# Shaping an antibody against a plant U-box domain

Our target is the U-box domain of putative U-box domain-containing protein 58 from Arabidopsis thaliana. The site is made mostly of loops, flanked by helices, and offers a mix of hydrophobic side chains, polar groups and exposed backbone. The binder is an antibody Fv, numbered sequentially along each chain.

Here is the target: QPPSSFFCPITQEVMKDPHFAADGFTYEAESIRKWLSTGHQTSPMTNLRLSHLTLVPNRALRSAIEELV

And here is the starting design: VH: QITLKESGPTLVKPTQTLTLTCTFSGFSLSDDFVGVSWIRQPPGKALEWLASIYWNDVKRNNPSLKSRLTVTKDTSKNQVVLTMTNMDPVDTATYYCARRSLEAGSPGAFDIWGQGTLVTVSS VL: DIQMTQSPSSLSTSVGDRVTITCRASQDYRYRYAWYQQKPGKAPKLLIYAARNLQSGVASRFSGSGSGTDFTFTISSLQPEDVATYFCQQASPKSYTFGQGTKLEIK

In silico complex, binder last:
Amino acid sequence: QPPSSFFCPITQEVMKDPHFAADGFTYEAESIRKWLSTGHQTSPMTNLRLSHLTLVPNRALRSAIEELV
Amino acid sequence: QITLKESGPTLVKPTQTLTLTCTFSGFSLSDDFVGVSWIRQPPGKALEWLASIYWNDVKRNNPSLKSRLTVTKDTSKNQVVLTMTNMDPVDTATYYCARRSLEAGSPGAFDIWGQGTLVTVSS
Amino acid sequence: DIQMTQSPSSLSTSVGDRVTITCRASQDYRYRYAWYQQKPGKAPKLLIYAARNLQSGVASRFSGSGSGTDFTFTISSLQPEDVATYFCQQASPKSYTFGQGTKLEIK
């Protein structure tokens, strides 16, 4: 039973490639990239404008998720 | 204009299976970042979430109802169907379908609701 | 499972008064909070999403605030059309939970 922090807020599925966004939340990389590529510059969680669009791998979370598989 | 409308029987006998259909317009479940949920409200009581289905085929059921619930979608018809088995008088409630859309800015919230349909479970 | 405690259960006050309703959640899912208005015989109407964002078309006298597990809904100046029941709601990645409601009346 995965912790809630393992689930992507966009897809509602356990993440395979978690990435940090500027809002401090972690998303499935493919999904947050799609959100941004369709023209959104806002946080999917807060609807506030993101300070930048750079995504950074969340390596610690990825390792934790992989231990449950 | 975005609308959702619940349809199905208004009277069900105990032990029967309830099937409700949500027909919606103004959006599609093939659109990214959307979901449709079923929520019920017994007379005079709080809202209770039942099930959700999302554009990416993810389904979520309220675990307190144990496998009684099945949710499916037909994207070509703009419909979501809820099936609830083994109905009991305590399941008497108004049943709503409602939309969640990240593009409408409502993560974790339901921005558009149907009018609801009262389902009475009685002999 | 998420536990929600909403208070008060009912409230009677005067037109023009400030109204405050609170919810406490058993877990912190950060910005996944919403507030709804429901009039008799009608579906809920979303007022506030992501804890503090006003839904489009909703009057500015409505507001939401809070963080962590404690959240507050405010009507800055009560109007006659605001008579309704108000619900808080929290979402997790897996589920949704609603507060039991606050019935708001005018004296």

At the outset, the heavy chain covers target Ile10 through Glu13, along with Lys34, Trp35, His40 and Pro44. The light chain meets target Ser4, Phe7, Phe25, Thr46 and Asn47, and both chains reach target Pro9, Gln12 and Met45.

Each round makes changes to the template, meaning the best design so far. All the structures and outcomes we discuss come from computation, and none from experiment.

## Round 1: heavy V58E, R100G and E103K

We begin with heavy V58E, R100G and E103K together, and the modelled interaction gets much weaker. In the template, heavy Val58 rests against target Glu13, heavy Arg100 hydrogen-bonds to the backbone of target Pro9, and heavy Glu103 lies against target His40. The variant cannot be placed reliably, so we have no new contacts to read. Putting a glutamate beside a glutamate may cause repulsion, but we cannot apportion the blame.

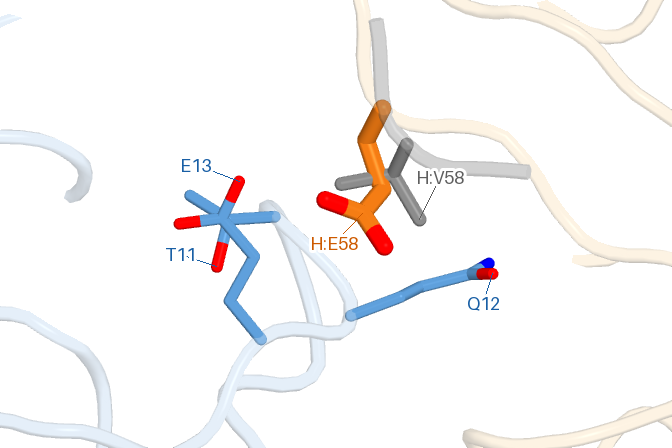
Heavy V58E near target Thr11, Gln12 and Glu13, with the old side chain gray, the new one orange and target residues blue. In every panel, a dashed line is a polar contact in that particular model; some don't hold up in repeat predictions, and the text doesn't count them.

## Round 2: light Y29T

Light Y29T, in CDR-L1, is predicted to be harmless, though no help. The tyrosine leans on target Ser4, while the smaller threonine finds no lasting partner, and the backbone of light Pro93 loses its hydrogen bond to target Gln12. Apparently neither contact contributes much here. The template stays.

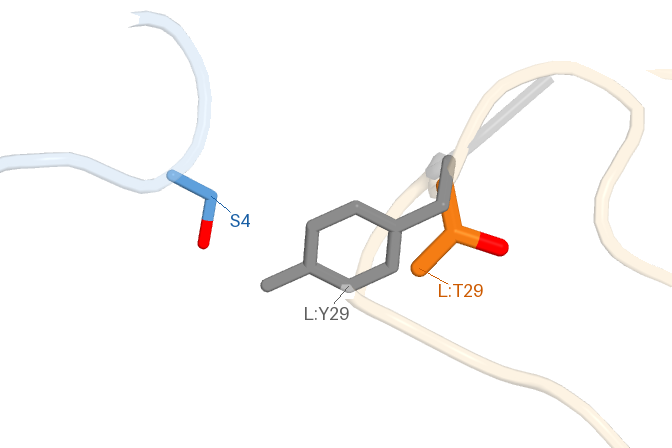
Light Y29T beside target Ser4.

## Round 3: heavy E103D

With heavy E103D, in CDR-H3, the design is slightly less likely to bind, by the model. Glutamate lies against target His40, whereas aspartate hydrogen-bonds to it, and the bond from light Pro93 to target Gloss-free Gln12 again disappears. The charge is the same, so shorter reach may account for the small cost. We keep glutamate.

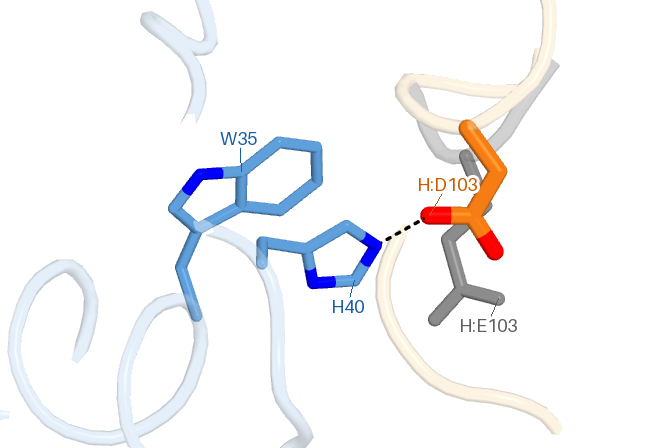
Heavy E103D with target Trp35 and His40.

## Round 4: heavy R60K

Heavy R60K, in CDR-H2, probably weakens the modelled interaction, and we leave it behind. Lysine preserves the hydrogen bond to the backbone of target Gln12 and also settles against that residue. Farther away, light Arg32 gains bonds to the backbone of target Pro44 and Met45, while heavy Arg100 loses its bond to target Pro9. This mixed exchange offers no clear explanation.

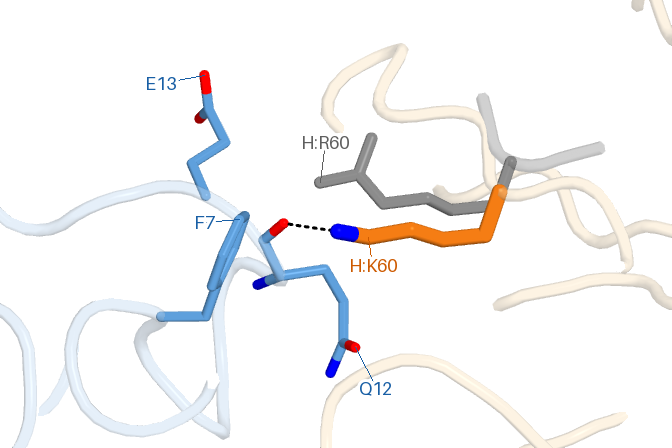
Heavy R60K among target Phe7, Gln12 and Glu13.

## Round 5: heavy R100G, light K94S and Y96V

Combining heavy R100G with light K94S and Y96V is predicted to be harmful. Glycine gives up the arginine's hydrogen bond to target Pro9. Light Lys94 bonds to the backbone of target Pro2 and lies along target Phe7, but serine only grazes target Gln1. Light Val96 loses the tyrosine's faint contact with target Gln12. Shrinking all these side chains plausibly removes useful contact, though their effects cannot be separated. None is kept.

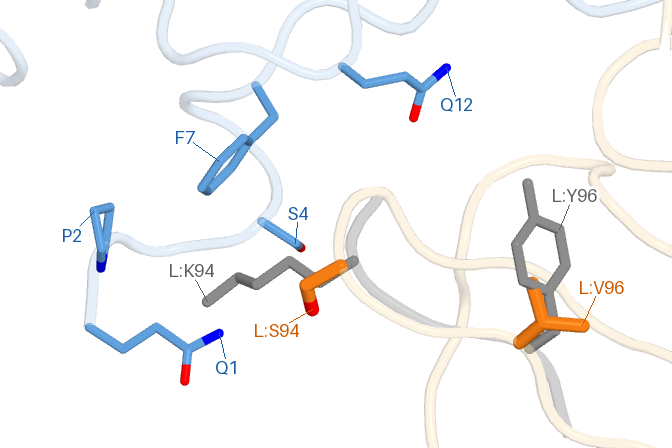
Light K94S and Y96V with target Gln1, Pro2, Ser4, Phe7 and Gln12.

## Round 6: light R32K

The modelled interaction gets weaker with light R32K, in CDR-L1. Arginine lies against target Pro9 and Met45, but lysine holds no consistent contact, and the neighbouring light Arg30 and Tyr31 both leave target Phe25. Since the charge is conserved, arginine's reach and flat guanidinium group seem to be what matters. Arginine stays.

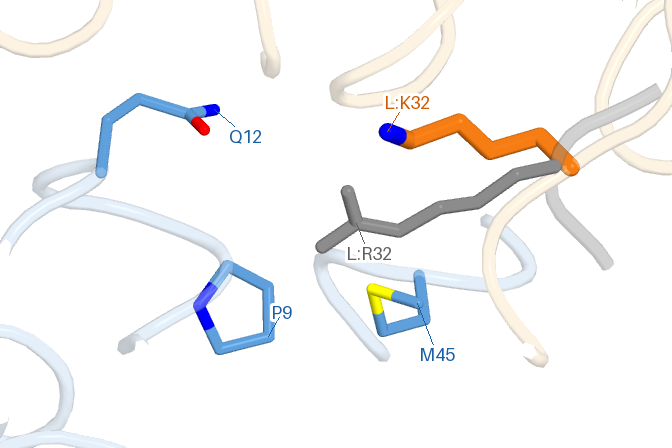
Light R32K near target Pro9, Gln12 and Met45.

## Round 7: heavy L102I

With heavy L102I, in CDR-H3, the modelled interaction gets slightly stronger. Leucine sits against target Ile10 and Trp35, and isoleucine keeps both while adding target Pro44. Nearby, heavy Glu103 gains contact with target Trp35 and a hydrogen bond to target His40, and heavy Arg100 bonds to target Gln12. Branching closer to the backbone may fit this hydrophobic patch a little better. This design becomes the template.

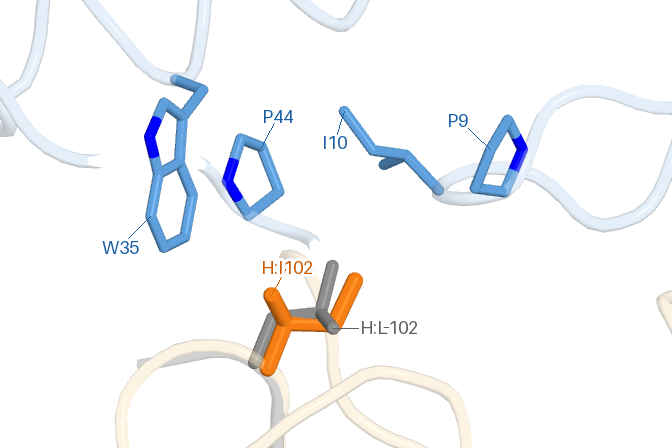
Heavy L102I among target Pro9, Ile10, Trp35 and Pro44.

## Round 8: light A50Q

Light A50Q, in CDR-L2, leaves the design about as likely to bind, by the model. Alanine just brushes target Met45 and Thr46, whereas glutamine hydrogen-bonds to the backbone of target Pro44 and meets target Asn47. However, heavy Arg100 loses its bonds to target Ile10 and Gln12, and heavy Ile102 slips off target Ile10. Gains and losses appear to cancel, and we keep alanine.

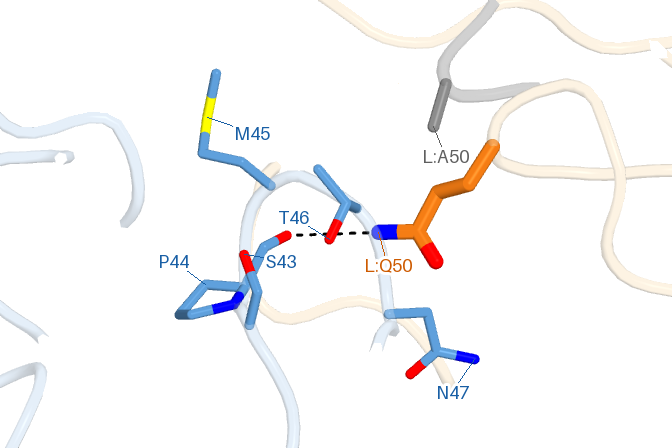
Light A50Q beside the target loop from Ser43 to Asn47.

## Round 9: heavy S106W and P107E, light A50Q

Now heavy S106W and P107E join light A50Q, and the design is far less likely to bind, by the model. In the template, heavy Ser106 skims target Pro44 and Met45, and heavy Pro107 rests on that methionine. No trustworthy arrangement emerges for the variant. Because light A50Q alone is neutral, suspicion falls on the CDR-H3 pair, which brings bulk and charge to a hydrophobic surface and removes a proline that may shape the loop. The template stands.

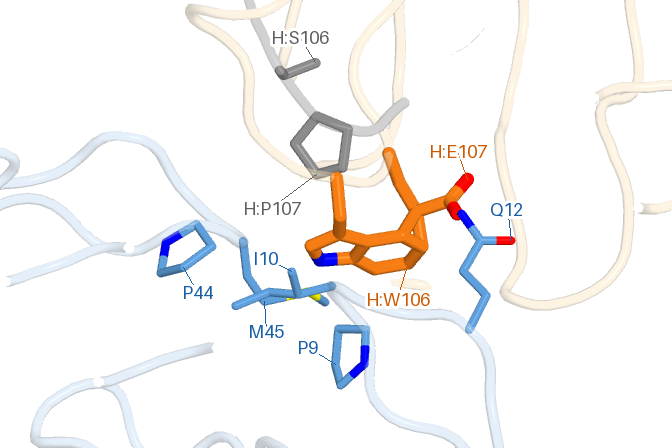
Heavy S106W and P107E near target Pro9, Pro44 and Met45, with the old binder laid onto the new pose.

## Round 10: heavy D32Y

Heavy D32Y, in CDR-H1, is predicted to be harmful. Aspartate touches target Lys34 and forms a salt bridge with it. Tyrosine still touches the lysine but has no charge to offer, and heavy Asn56 also loses its bond to the backbone of target Thr11. New hydrogen bonds appear elsewhere, yet they seem not to make up for the missing ion pair. We retain aspartate.

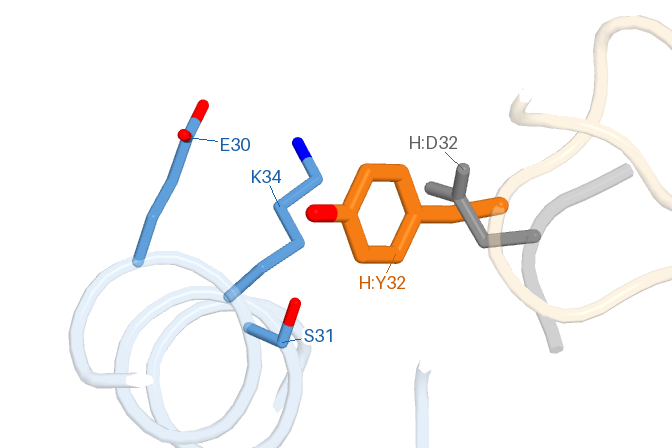
Heavy D32Y with target Glu30, Ser31 and Lys34.

## Round 11: light R30I

Back in CDR-L1, light R30I makes the modelled interaction much weaker. Local contacts do not explain this, since isoleucine keeps arginine's contact with target Phe25 and adds target Met45. The losses lie across the interface, where heavy Ile102 leaves target Pro44, heavy Glu103 leaves target Trp35, and heavy Arg100 stops bonding to target Gln12. Perhaps the whole antibody sits differently. The change is dropped.

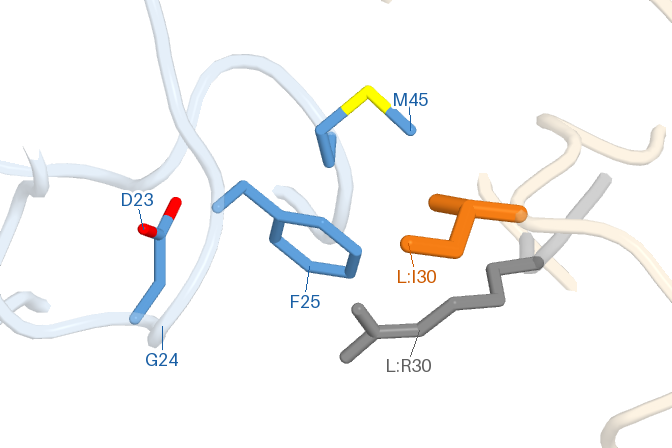
Light R30I near target Asp23, Gly24, Phe25 and Met45.

## Round 12: light Y31Q

One position along, light Y31Q is predicted to be very harmful. Tyrosine spans target Phe25 and Thr46, while glutamine reaches only the threonine. Heavy Ile102 also parts from target Ile10 and Trp35. We can infer that the aromatic ring supplies a broad packing surface and may help seat the heavy chain too. Tyrosine stays.

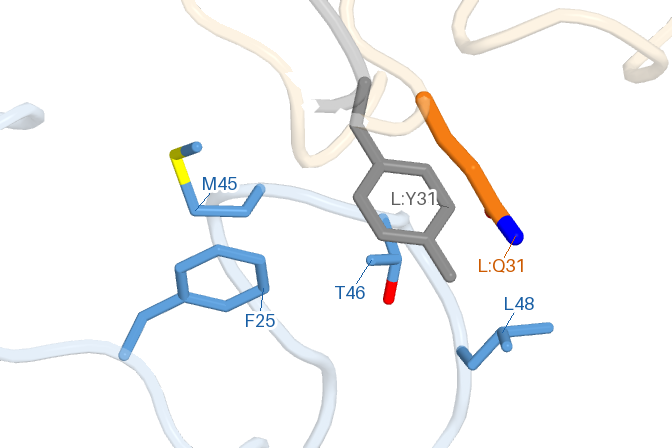
Light Y31Q with target Phe25, Met45, Thr46 and Leu48.

## Round 13: heavy D32E

Heavy D32E leaves the modelled interaction essentially unchanged. Glutamate preserves both the contact and the salt bridge with target Lys34. Set beside the tyrosine result, this suggests that negative charge matters more here than exact length. With nothing gained, the template keeps aspartate.

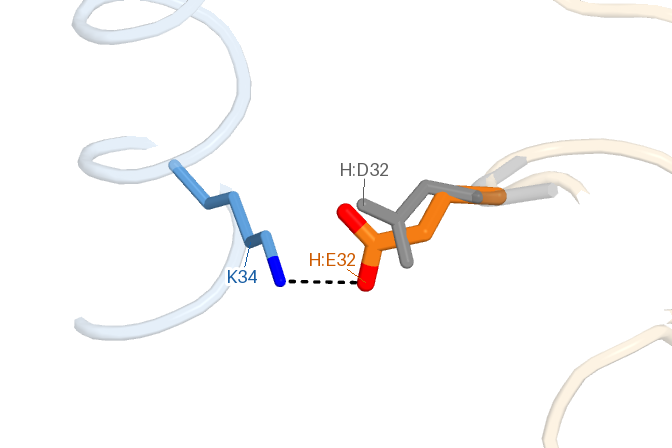
Heavy D32E facing target Lys34.

## Round 14: heavy Y54N

With heavy Y54N, in CDR-H2, the design is more likely to bind, by the model. Tyrosine simply leans on target Gln12, whereas asparagine hydrogen-bonds to it. Light Tyr96 gains a bond to the same glutamine, although heavy Arg100 gives up its bonds to target Ile10 and Gln12. A compact amide can both donate and accept hydrogen bonds, which may suit the glutamine better than a bulky ring does. The template now carries heavy L102I and Y54N.

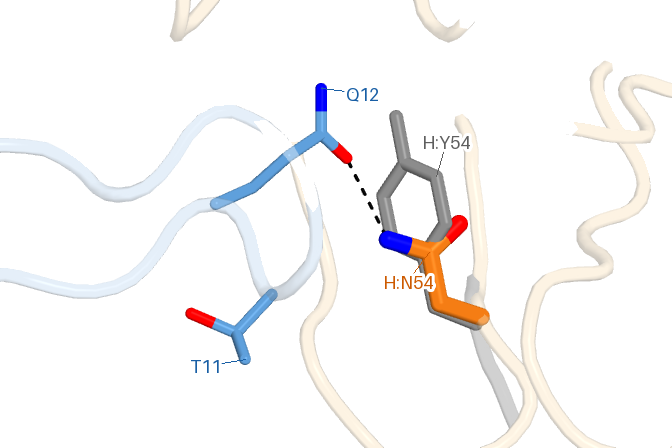
Heavy Y54N beside target Thr11 and Gln12.

## Round 15: light Y29E, R52S and K94L

Together, light Y29E, R52S and K94L are predicted to be helpful. Light Glu29 only brushes target Ser4, as the tyrosine does in this template, and light Ser52 loses the arginine's marginal contact with target Leu48. In CDR-L3, light Leu94 keeps the lysine's contact with target Phe7 and adds target Ser4.

CDR-L1 also finds new partners: light Arg30 meets target Ser5, and light Tyr31 moves from target Phe25 and Thr46 to target Pro9 and Met45. Leucine against phenylalanine is an appealing explanation, but the set also makes the chain less positive, and no change is tested alone. All three enter the template.

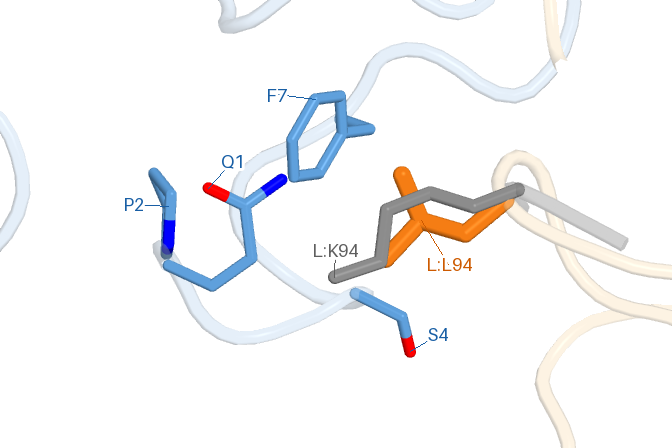
Light K94L with target Gln1, Pro2, Ser4 and Phe7.

## Round 16: heavy D32E

On this newer template, heavy D32E is again predicted to be harmless, with no gain. Either acid lies against target Lys34 and forms the salt bridge, which supports our reading that the charge is what counts. Aspartate remains.

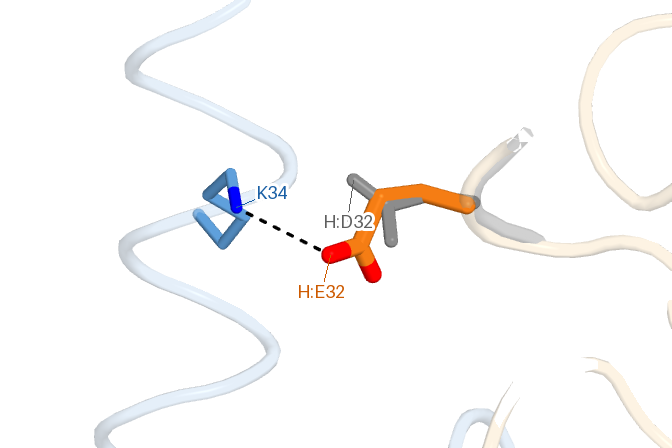
Heavy D32E next to target Lys34.

## Round 17: heavy W55Y and E103D, light L94R

The modelled interaction gets weaker when heavy W55Y and E103D are combined with light L94R. Heavy Trp55 rests on target Ile10, which the smaller tyrosine hardly reaches. Heavy Asp103 keeps the hydrogen bond to target His40 but loses glutamate's packing against target Trp35 and His40. Light Arg94 retains target Phe7, trading target Ser4 for a bond to the backbone of target Pro2. Lost packing is a plausible common cause, though only heavy E103D has been tried alone, at a slight cost. We keep the template.

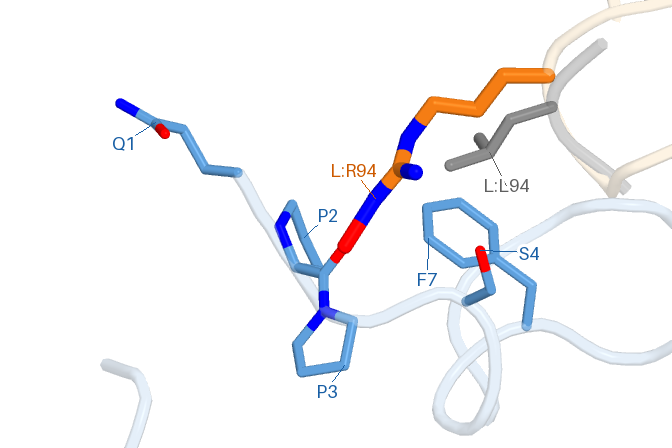
Light L94R near target Gln1, Pro2, Pro3, Ser4 and Phe7.

## Round 18: heavy G105A

After heavy G105A, in CDR-H3, the design is about equally likely to bind, by the model. Glycine only skims target Pro44 and Asn47, and alanine has no stable partner. Heavy Arg100 gains bonds to the backbone of target Pro9 and Ile10, while the light chain loses some contact with target Thr46 and Asn47. These shifts may offset each other, and glycine stays.

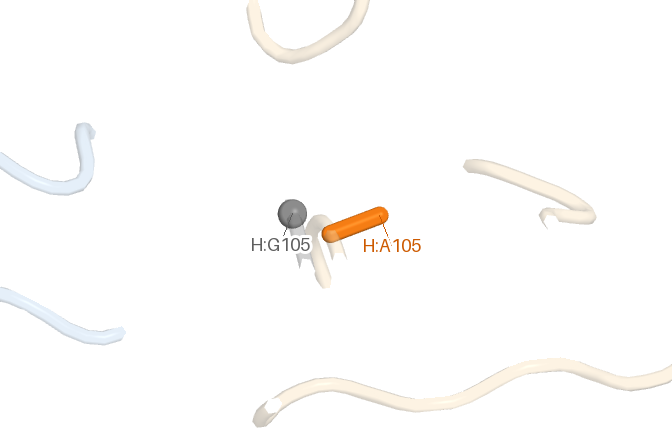
Heavy G105A, with no target residue close enough to be drawn.

## Round 19: light E29Y, Y33L and L94K

Light E29Y, Y33L and L94K together probably weaken the modelled interaction. Light Tyr29 makes fuller contact with target Ser4 than glutamate does, and light position 33 has no regular target partner before or after. Light Lys94 keeps target Phe7 and bonds to target Gln1 but leaves target Ser4, while light Arg30 leaves target Ser5. Two of these changes undo parts of round 15, so the direction is consistent, but light Y33L could also act indirectly on the loop. None is carried forward.

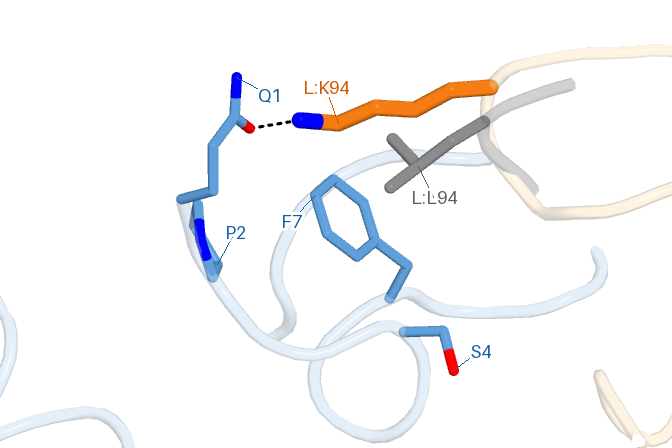
Light L94K beside target Gln1, Pro2, Ser4 and Phe7.

## The resulting design and what this target wants

The best design carries heavy Y54N and L102I with light Y29E, R52S and K94L. By the model, it is far more likely to bind than the starting design, and its interface is predicted with confidence.

Here is its sequence: VH: QITLKESGPTLVKPTQTLTLTCTFSGFSLSDDFVGVSWIRQPPGKALEWLASINWNDVKRNNPSLKSRLTVTKDTSKNQVVLTMTNMDPVDTATYYCARRSIEAGSPGAFDIWGQGTLVTVSS VL: DIQMTQSPSSLSTSVGDRVTITCRASQDERYRYAWYQQKPGKAPKLLIYAASNLQSGVASRFSGSGSGTDFTFTISSLQPEDVATYFCQQASPLSYTFGQGTKLEIK

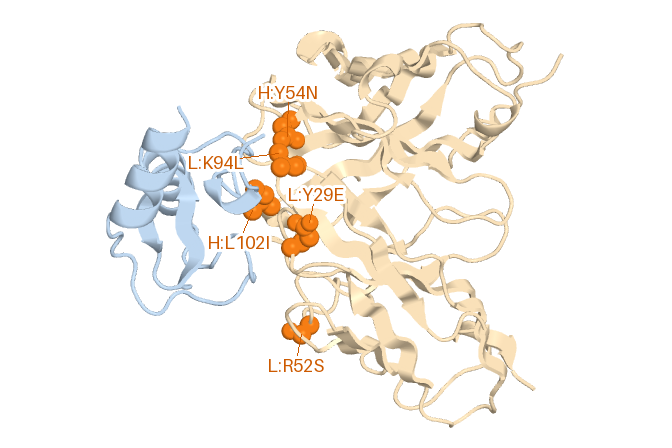
The whole final complex, with the target pale blue, the binder pale orange and the side chains that differ from the start as orange spheres.

So what do the predictions favor? They favor hydrophobic cover over target Ile10 and Trp35, supplied by the rings of heavy Phe33 and Trp55 and by heavy Ile102, which also reaches target Pro44. At the edge of that patch, they favor an acid of either length at heavy position 32, facing target Lys34, and mildly prefer glutamate to aspartate at heavy position 103, facing target His40.

Around target Gln12, they favor hydrogen-bonding partners: a small amide at heavy position 54, supported by heavy Arg60 and light Tyr31 and Tyr96. In CDR-L1, they favor keeping light Arg30, Tyr31 and Arg32, although these were tested before their target partners shifted. Nonpolar light Pro93 and Leu94 cover target Phe7, with the evidence for leucine coming only from combined changes.

The predictions argue against removing the acid opposite target Lys34, and against assuming that lysine can stand in for arginine. More tentatively, because these changes came in groups, they disfavor glycine at heavy position 100 and added bulk or charge at heavy positions 106 and 107. Throughout, a new local contact is no guarantee of a predicted gain, so each change has to be judged across the whole interface.